How does a small helical protein hold on to a surface that is both oily and charged? That is the problem at this site on an endonuclease from Bdellovibrio, where methionine, leucine and valine side chains lie among lysines, arginines and acidic residues.

Here is the target sequence: MIKYYQLKCCHLLGQRVKTPFAEVDLLFKTPRQTLLMVEVKTTNLSDFQPFRITKKQKARLVRAMLFLAARWDVLVEIHWAFVTKDGEITVFEDISD

And here is our 63-residue starting minibinder: MLELRRRFALTLANLVAELVRDGLGPALTKNDWKMILKYIKPFEEEPYFREVVEITERFIALQ

Predicted structure:
Amino acid sequence: MIKYYQLKCCHLLGQRVKTPFAEVDLLFKTPRQTLLMVEVKTTNLSDFQPFRITKKQKARLVRAMLFLAARWDVLVEIHWAFVTKDGEITVFEDISD
Amino acid sequence: MLELRRRFALTLANLVAELVRDGLGPALTKNDWKMILKYIKPFEEEPYFREVVEITERFIALQ
């Protein structure tokens, strides 16, 4: 997953990055000078389901995004990355996808 | 820069809409809602953003 984003010129800032509200799986700085939060989920493609955030996760994620945006005075992007056991990657740039 | 601001605003708006549909609006504080409003308000001329702005303003007023 990290190499996937590094090939896109994103710079890894950390893994399992703690905020007061949530732990971020991967955090990057993008070429657009934004922060990118990546949530990584392991999935089986034969059982692929539309991505859904748990109710508990939604509130924490919003607060984490606001925290990062305010602390670093930057815009924040989020990706939802689904990875199979075979290493196939599917990325959604929005929870509505 | 405007495009990036709109993308962030859209991400927040989508998450807020999901959060509210699940009954979790009260999980955010008044300050959280005010921060959200700051980011989405500039785009309220768009119908989707206007809808979310109205929801956000309602939660601010209830607290």

Every structure and outcome we will discuss comes from computer prediction, with nothing measured at the bench.

The binder's first helix runs across the target's Val62, Met65 and Leu75. A loop then passes the target's Lys55 and Arg63, and the second helix rests on its Leu66. We build each mutant on the running best and compare the two.

## Mutant 1: L24M

We begin in the binder's loop, where Leu24 lies against the target's Lys55. With methionine here, the design is predicted to bind more tightly and becomes the running best. Met24 touches Lys56 as well as Lys55, probably because its longer, flexible chain can reach both lysine stems.

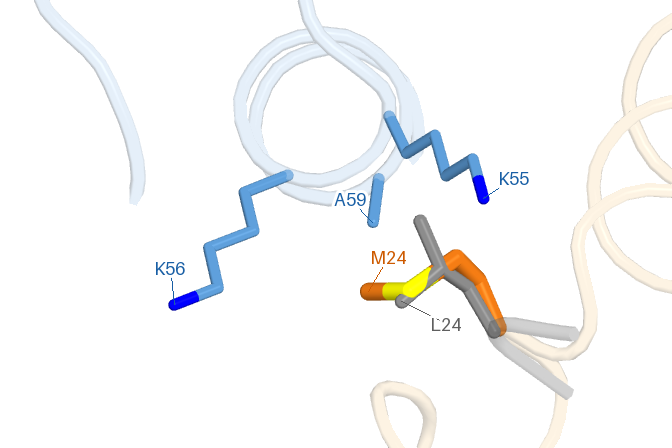
L24M near the target's Lys55, Lys56 and Ala59, with the old side chain gray, the new one orange and target residues blue. These views use one predicted model apiece and draw its polar contacts as dashes; the discussion ignores those that don't recur across predictions.

## Mutant 2: D22P+Y39L

Asp22, in the first helix, touches the target's Lys55, while Tyr39, in the second, meets its Leu66. This pair is predicted to bind much more weakly. Pro22 has no lasting contact, and Leu39 only grazes Leu66. Proline may also disturb the helix, but we cannot separate the two effects.

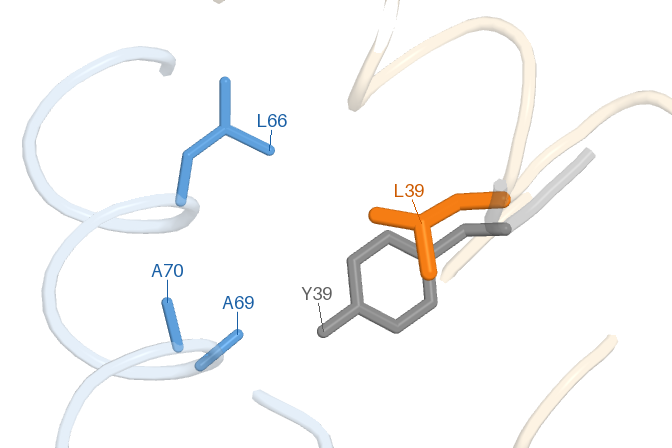
Y39L beside the target's Leu66, Ala69 and Ala70.

## Mutant 3: R7G

Arg7, on the first helix, forms a salt bridge with the target's Glu77 but also sits near its positive Arg32. Removing the side chain leaves predicted binding about the same, and we keep arginine. Gly7 makes no steady contact, so perhaps a lost attraction and a lost repulsion cancel.

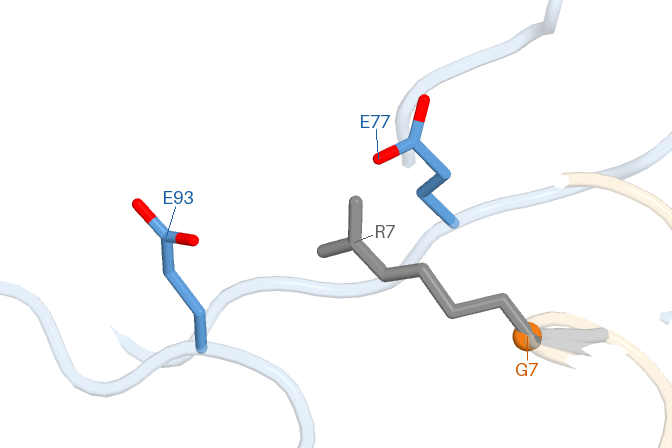
R7G with the target's Glu77 and Glu93.

## Mutant 4: L28K

Back in the loop, Leu28 leans on the target's Arg63. The lysine mutant is predicted to bind far more weakly. It cannot be placed reliably on the target, so we have no new contacts to read. A plausible cause is trading a nonpolar contact for a positive charge beside arginine.

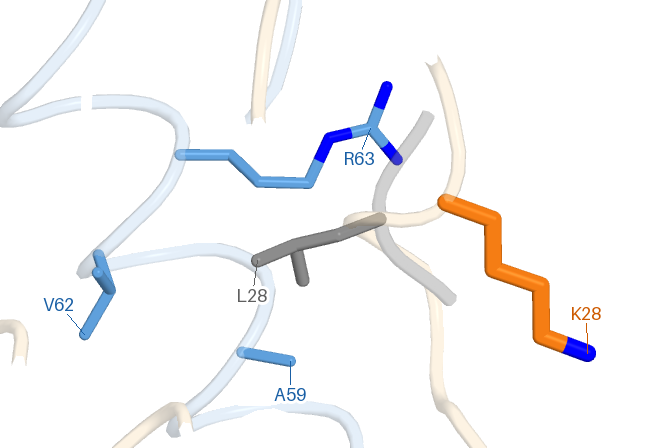
L28K with the target's Ala59, Val62 and Arg63.

## Mutant 5: D22E

Now we lengthen Asp22, which touches the target's Lys55, by one carbon. Predicted binding is essentially unchanged, and aspartate stays. Glu22 still meets Lys55 and forms a salt bridge with the target's Lys58, suggesting that either acid suits this positive edge.

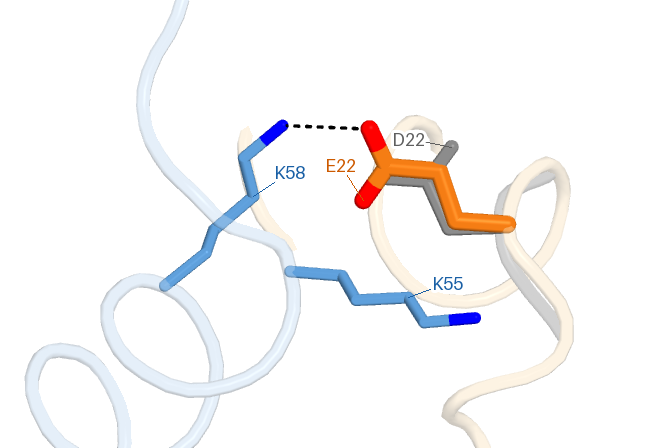
D22E near the target's Lys55 and Lys58.

## Mutant 6: F8Y+E18L

Both positions lie on the first helix. Phe8 nestles among the target's Met65, Ala69, Leu75 and Val76, and Glu18 pairs with its Lys58. The mutant is predicted to bind much more weakly. Tyr8 loses Ala69, while Leu18 gives up the salt bridge and touches the target's Lys58 and Ile95. A new bridge from binder Arg21 to target Asp97 does not compensate. A hydroxyl in an oily patch could be costly, though neither substitution is tested alone.

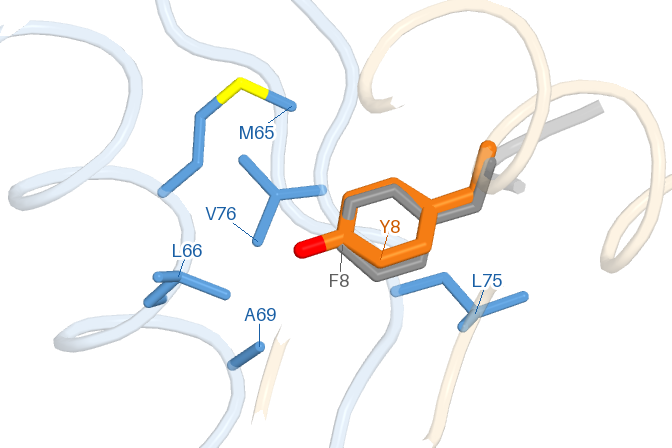
F8Y among the target's Met65, Leu66, Ala69, Leu75 and Val76.

## Mutant 7: L19W

Leu19, late in the first helix, fits against the target's Lys58, Ala59 and Val62. With tryptophan, the design is predicted to bind far more weakly. Trp19 keeps only Val62, and elsewhere binder Phe8 loses target Ala69 and binder Met24 loses target Lys55. The large ring seems to shift how the binder sits.

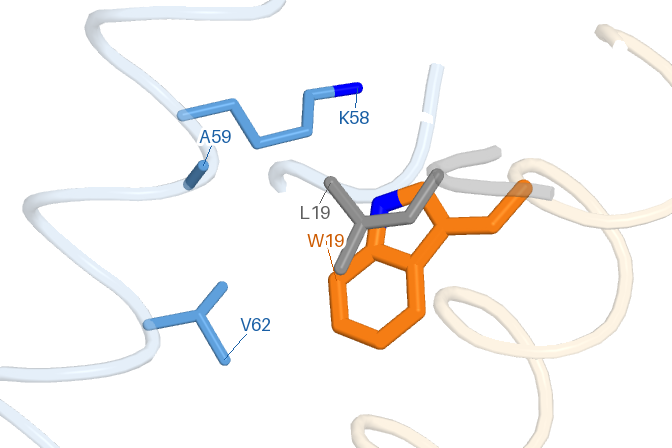
L19W with the target's Lys58, Ala59 and Val62.

## Mutant 8: R5K

Near the start of that helix, Arg5 rests on the target's Leu75. Lysine makes no appreciable difference to predicted binding and is not carried forward. It touches the same leucine, presumably because either side chain offers a suitable hydrocarbon stem.

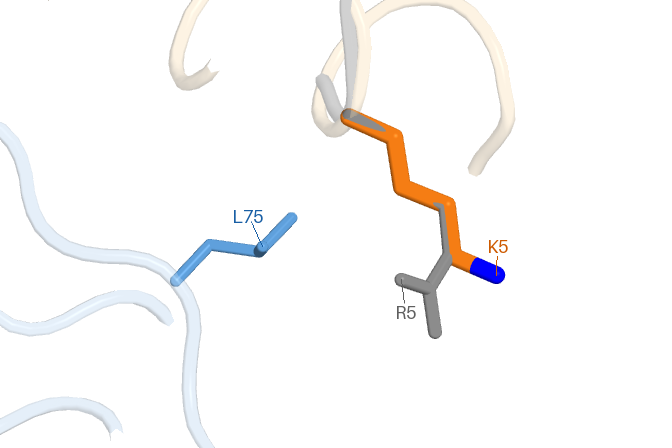
R5K beside the target's Leu75.

## Mutant 9: R7K+F8M

We return to Arg7, paired with the target's Glu77, and Phe8, on the patch around its Met65. Together these substitutions are predicted to bind more tightly, giving a new running best. Lys7 bridges to the target's Glu77 and Glu93, though still near Arg32. Met8 retains Met65, Leu75 and Val76, and binder Asn14 gains a hydrogen bond to target Asp94. The added charge pair or methionine's flexibility could explain the gain. Notice that Met8 also loses Ala69, so that loss alone is unlikely to explain the tyrosine mutant.

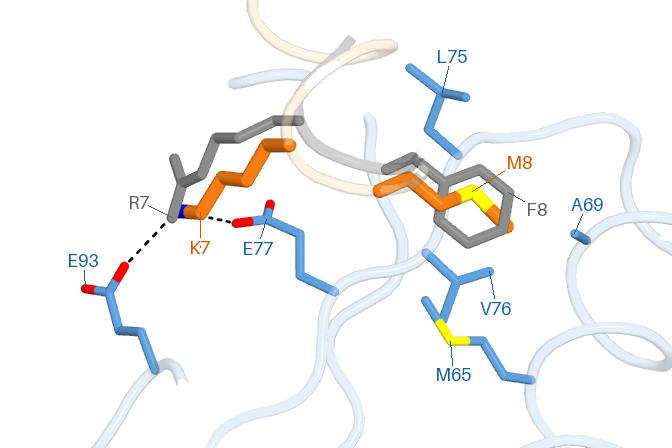
R7K+F8M with the target's Met65, Ala69, Leu75, Val76, Glu77 and Glu93.

## Mutant 10: T29W

Thr29, in the loop, only brushes the target's Arg63. The tryptophan version is predicted to bind more weakly. Trp29 finds no stable partner on the target, and the contacts do not really explain the decline.

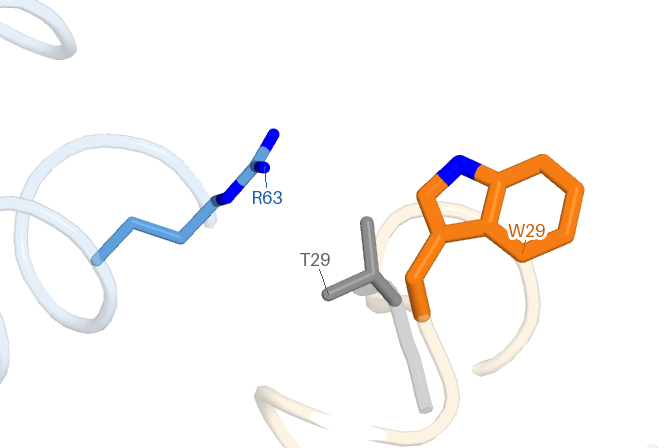
T29W near the target's Arg63.

## Mutant 11: E18S

Glu18 has mixed surroundings: a salt bridge with the target's Lys58, and the target's negative Asp97 close by. With serine, the design is predicted to bind more tightly, and it becomes the running best. Ser18 hydrogen bonds to both residues. The binder's Thr11 and Leu15 gain contacts with the target's Ile78 and Ile95, respectively, although Leu19 loses target Ala59. A small neutral side chain probably relieves repulsion and lets the helix settle.

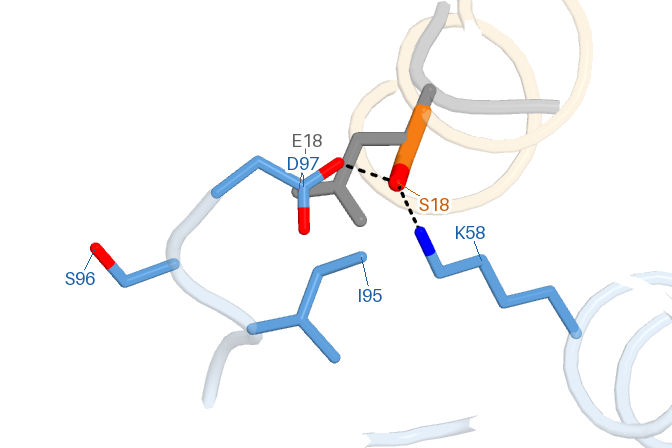
E18S with the target's Lys58, Ile95, Ser96 and Asp97.

## Mutant 12: M35L

On the second helix, Met35 lies against the target's Leu66. The leucine mutant is predicted to bind more weakly. Leu35 still touches Leu66, but other contacts move: Thr11 loses target Ile78, Ile36 loses target Val62, and Leu19 trades target Lys58 for Val62. The branched side chain may alter the seating of both helices.

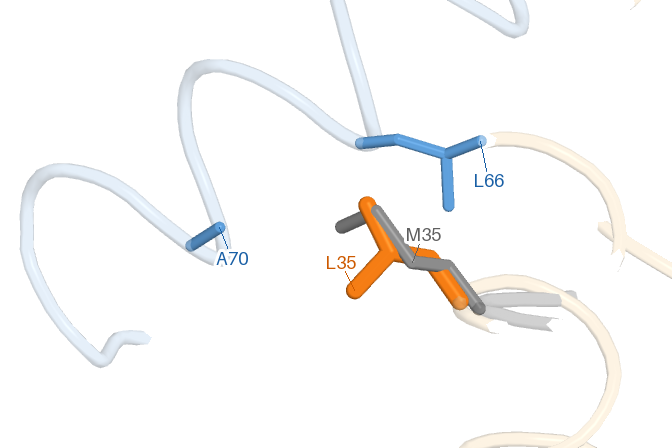
M35L beside the target's Leu66 and Ala70.

## Mutant 13: S18E+R21E

Ser18 hydrogen bonds to the target's Lys58 and Asp97, and Arg21, a turn along the helix, pairs with that same aspartate. With two glutamates, the design is predicted to bind much more weakly. Glu18 regains the Lys58 bridge but sits near Asp97, Glu21 has no steady partner, and the first helix loses some packing. We have already seen the cost of Glu18 alone, so this larger drop suggests that reversing the charge at 21 adds to it.

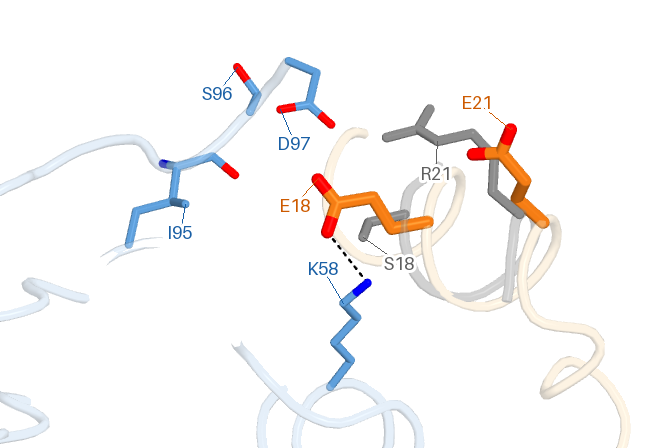
S18E+R21E with the target's Lys58, Ile95, Ser96 and Asp97.

## Mutant 14: M24W+M35I

Here we replace Met24, on the target's Lys55 and Lys56, and Met35, on its Leu66. The result is predicted to bind far more weakly. Yet both new residues keep those partners, and the first helix even adds contacts. The contacts leave this unexplained, though bulkier or stiffer side chains may fit less comfortably.

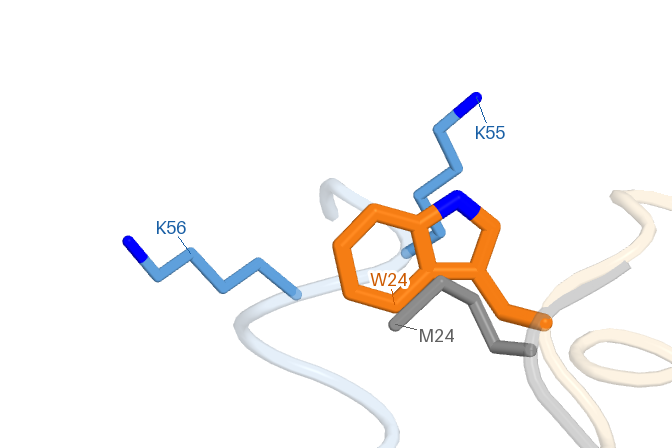
M24W beside the target's Lys55 and Lys56.

## Mutant 15: M24V+L28E

Both substitutions fall in the loop, where Met24 spans the target's Lys55 and Lys56 and Leu28 now touches its Val62 and Arg63. This mutant is predicted to bind much more weakly. Neither new residue holds a contact, and the first helix loses some packing along with Ser18's hydrogen bond to target Lys58. Both charges at position 28 have now accompanied large losses, hinting that nonpolar packing matters there, although the shorter Val24 may share the blame.

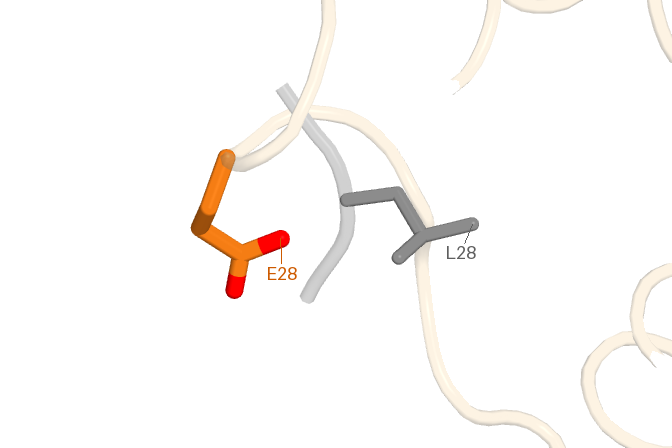
L28E, with the old binder overlaid on the new pose and no target residue near enough to draw.

## Mutant 16: S18G+I36V

Ser18 bonds to the target's Lys58 and Asp97, while Ile36, on the second helix, touches its Val62 and Leu66. Trimming both leaves predicted binding about level, and the running best stands. Gly18 and Val36 only skim those partners. Leu15 loses target Trp80 and Ile95, while Val16 gains target Val62 and Leu19 gains target Ala59, perhaps in compensation. Serine's earlier benefit may therefore owe more to removing glutamate than to its hydrogen bonds.

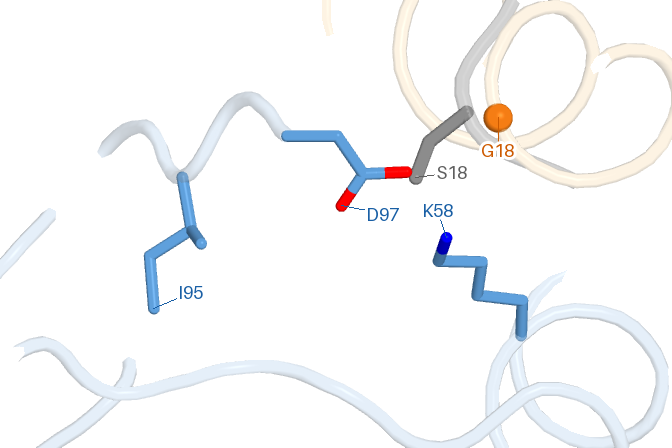
S18G with the target's Lys58, Ile95 and Asp97.

## What this target wants

The best design overall is mutant 11, which carries R7K+F8M+E18S+L24M and is predicted to bind much more tightly than the start.

Here is its sequence: MLELRRKMALTLANLVASLVRDGMGPALTKNDWKMILKYIKPFEEEPYFREVVEITERFIALQ

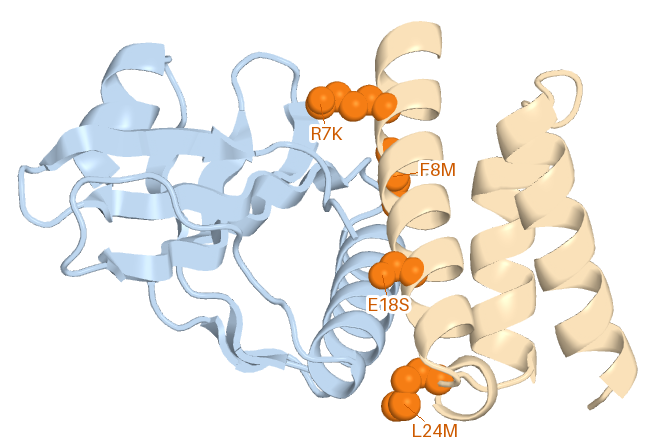
The whole final complex, with the target pale blue, the binder pale orange and side chains that differ from the start as orange spheres.

The predictions favor a first helix with a largely nonpolar face, where Met8, Thr11, Leu12 and Leu15 cover the region around the target's Met65. Lys7, which arrives together with Met8, reaches the target's Glu77 and Glu93. Near the target's Lys58 and Asp97, they favor a small neutral residue at binder position 18, leucine at 19, arginine at 21 and either acid at 22. In the loop, they favor flexible Met24 and nonpolar Leu28 against the target's basic side chains. On the second helix, Met35, Ile36 and Tyr39 gather around target Leu66, while Asp32, never varied here, pairs with target Arg63.

They argue against tryptophan at binder positions 19 and 29, lysine at 28, branching at 35, and acids at 18 and 21. Proline at 22, tyrosine at 8, glutamate at 28, and valine or tryptophan at 24 also deserve caution, though we have seen each only alongside another substitution.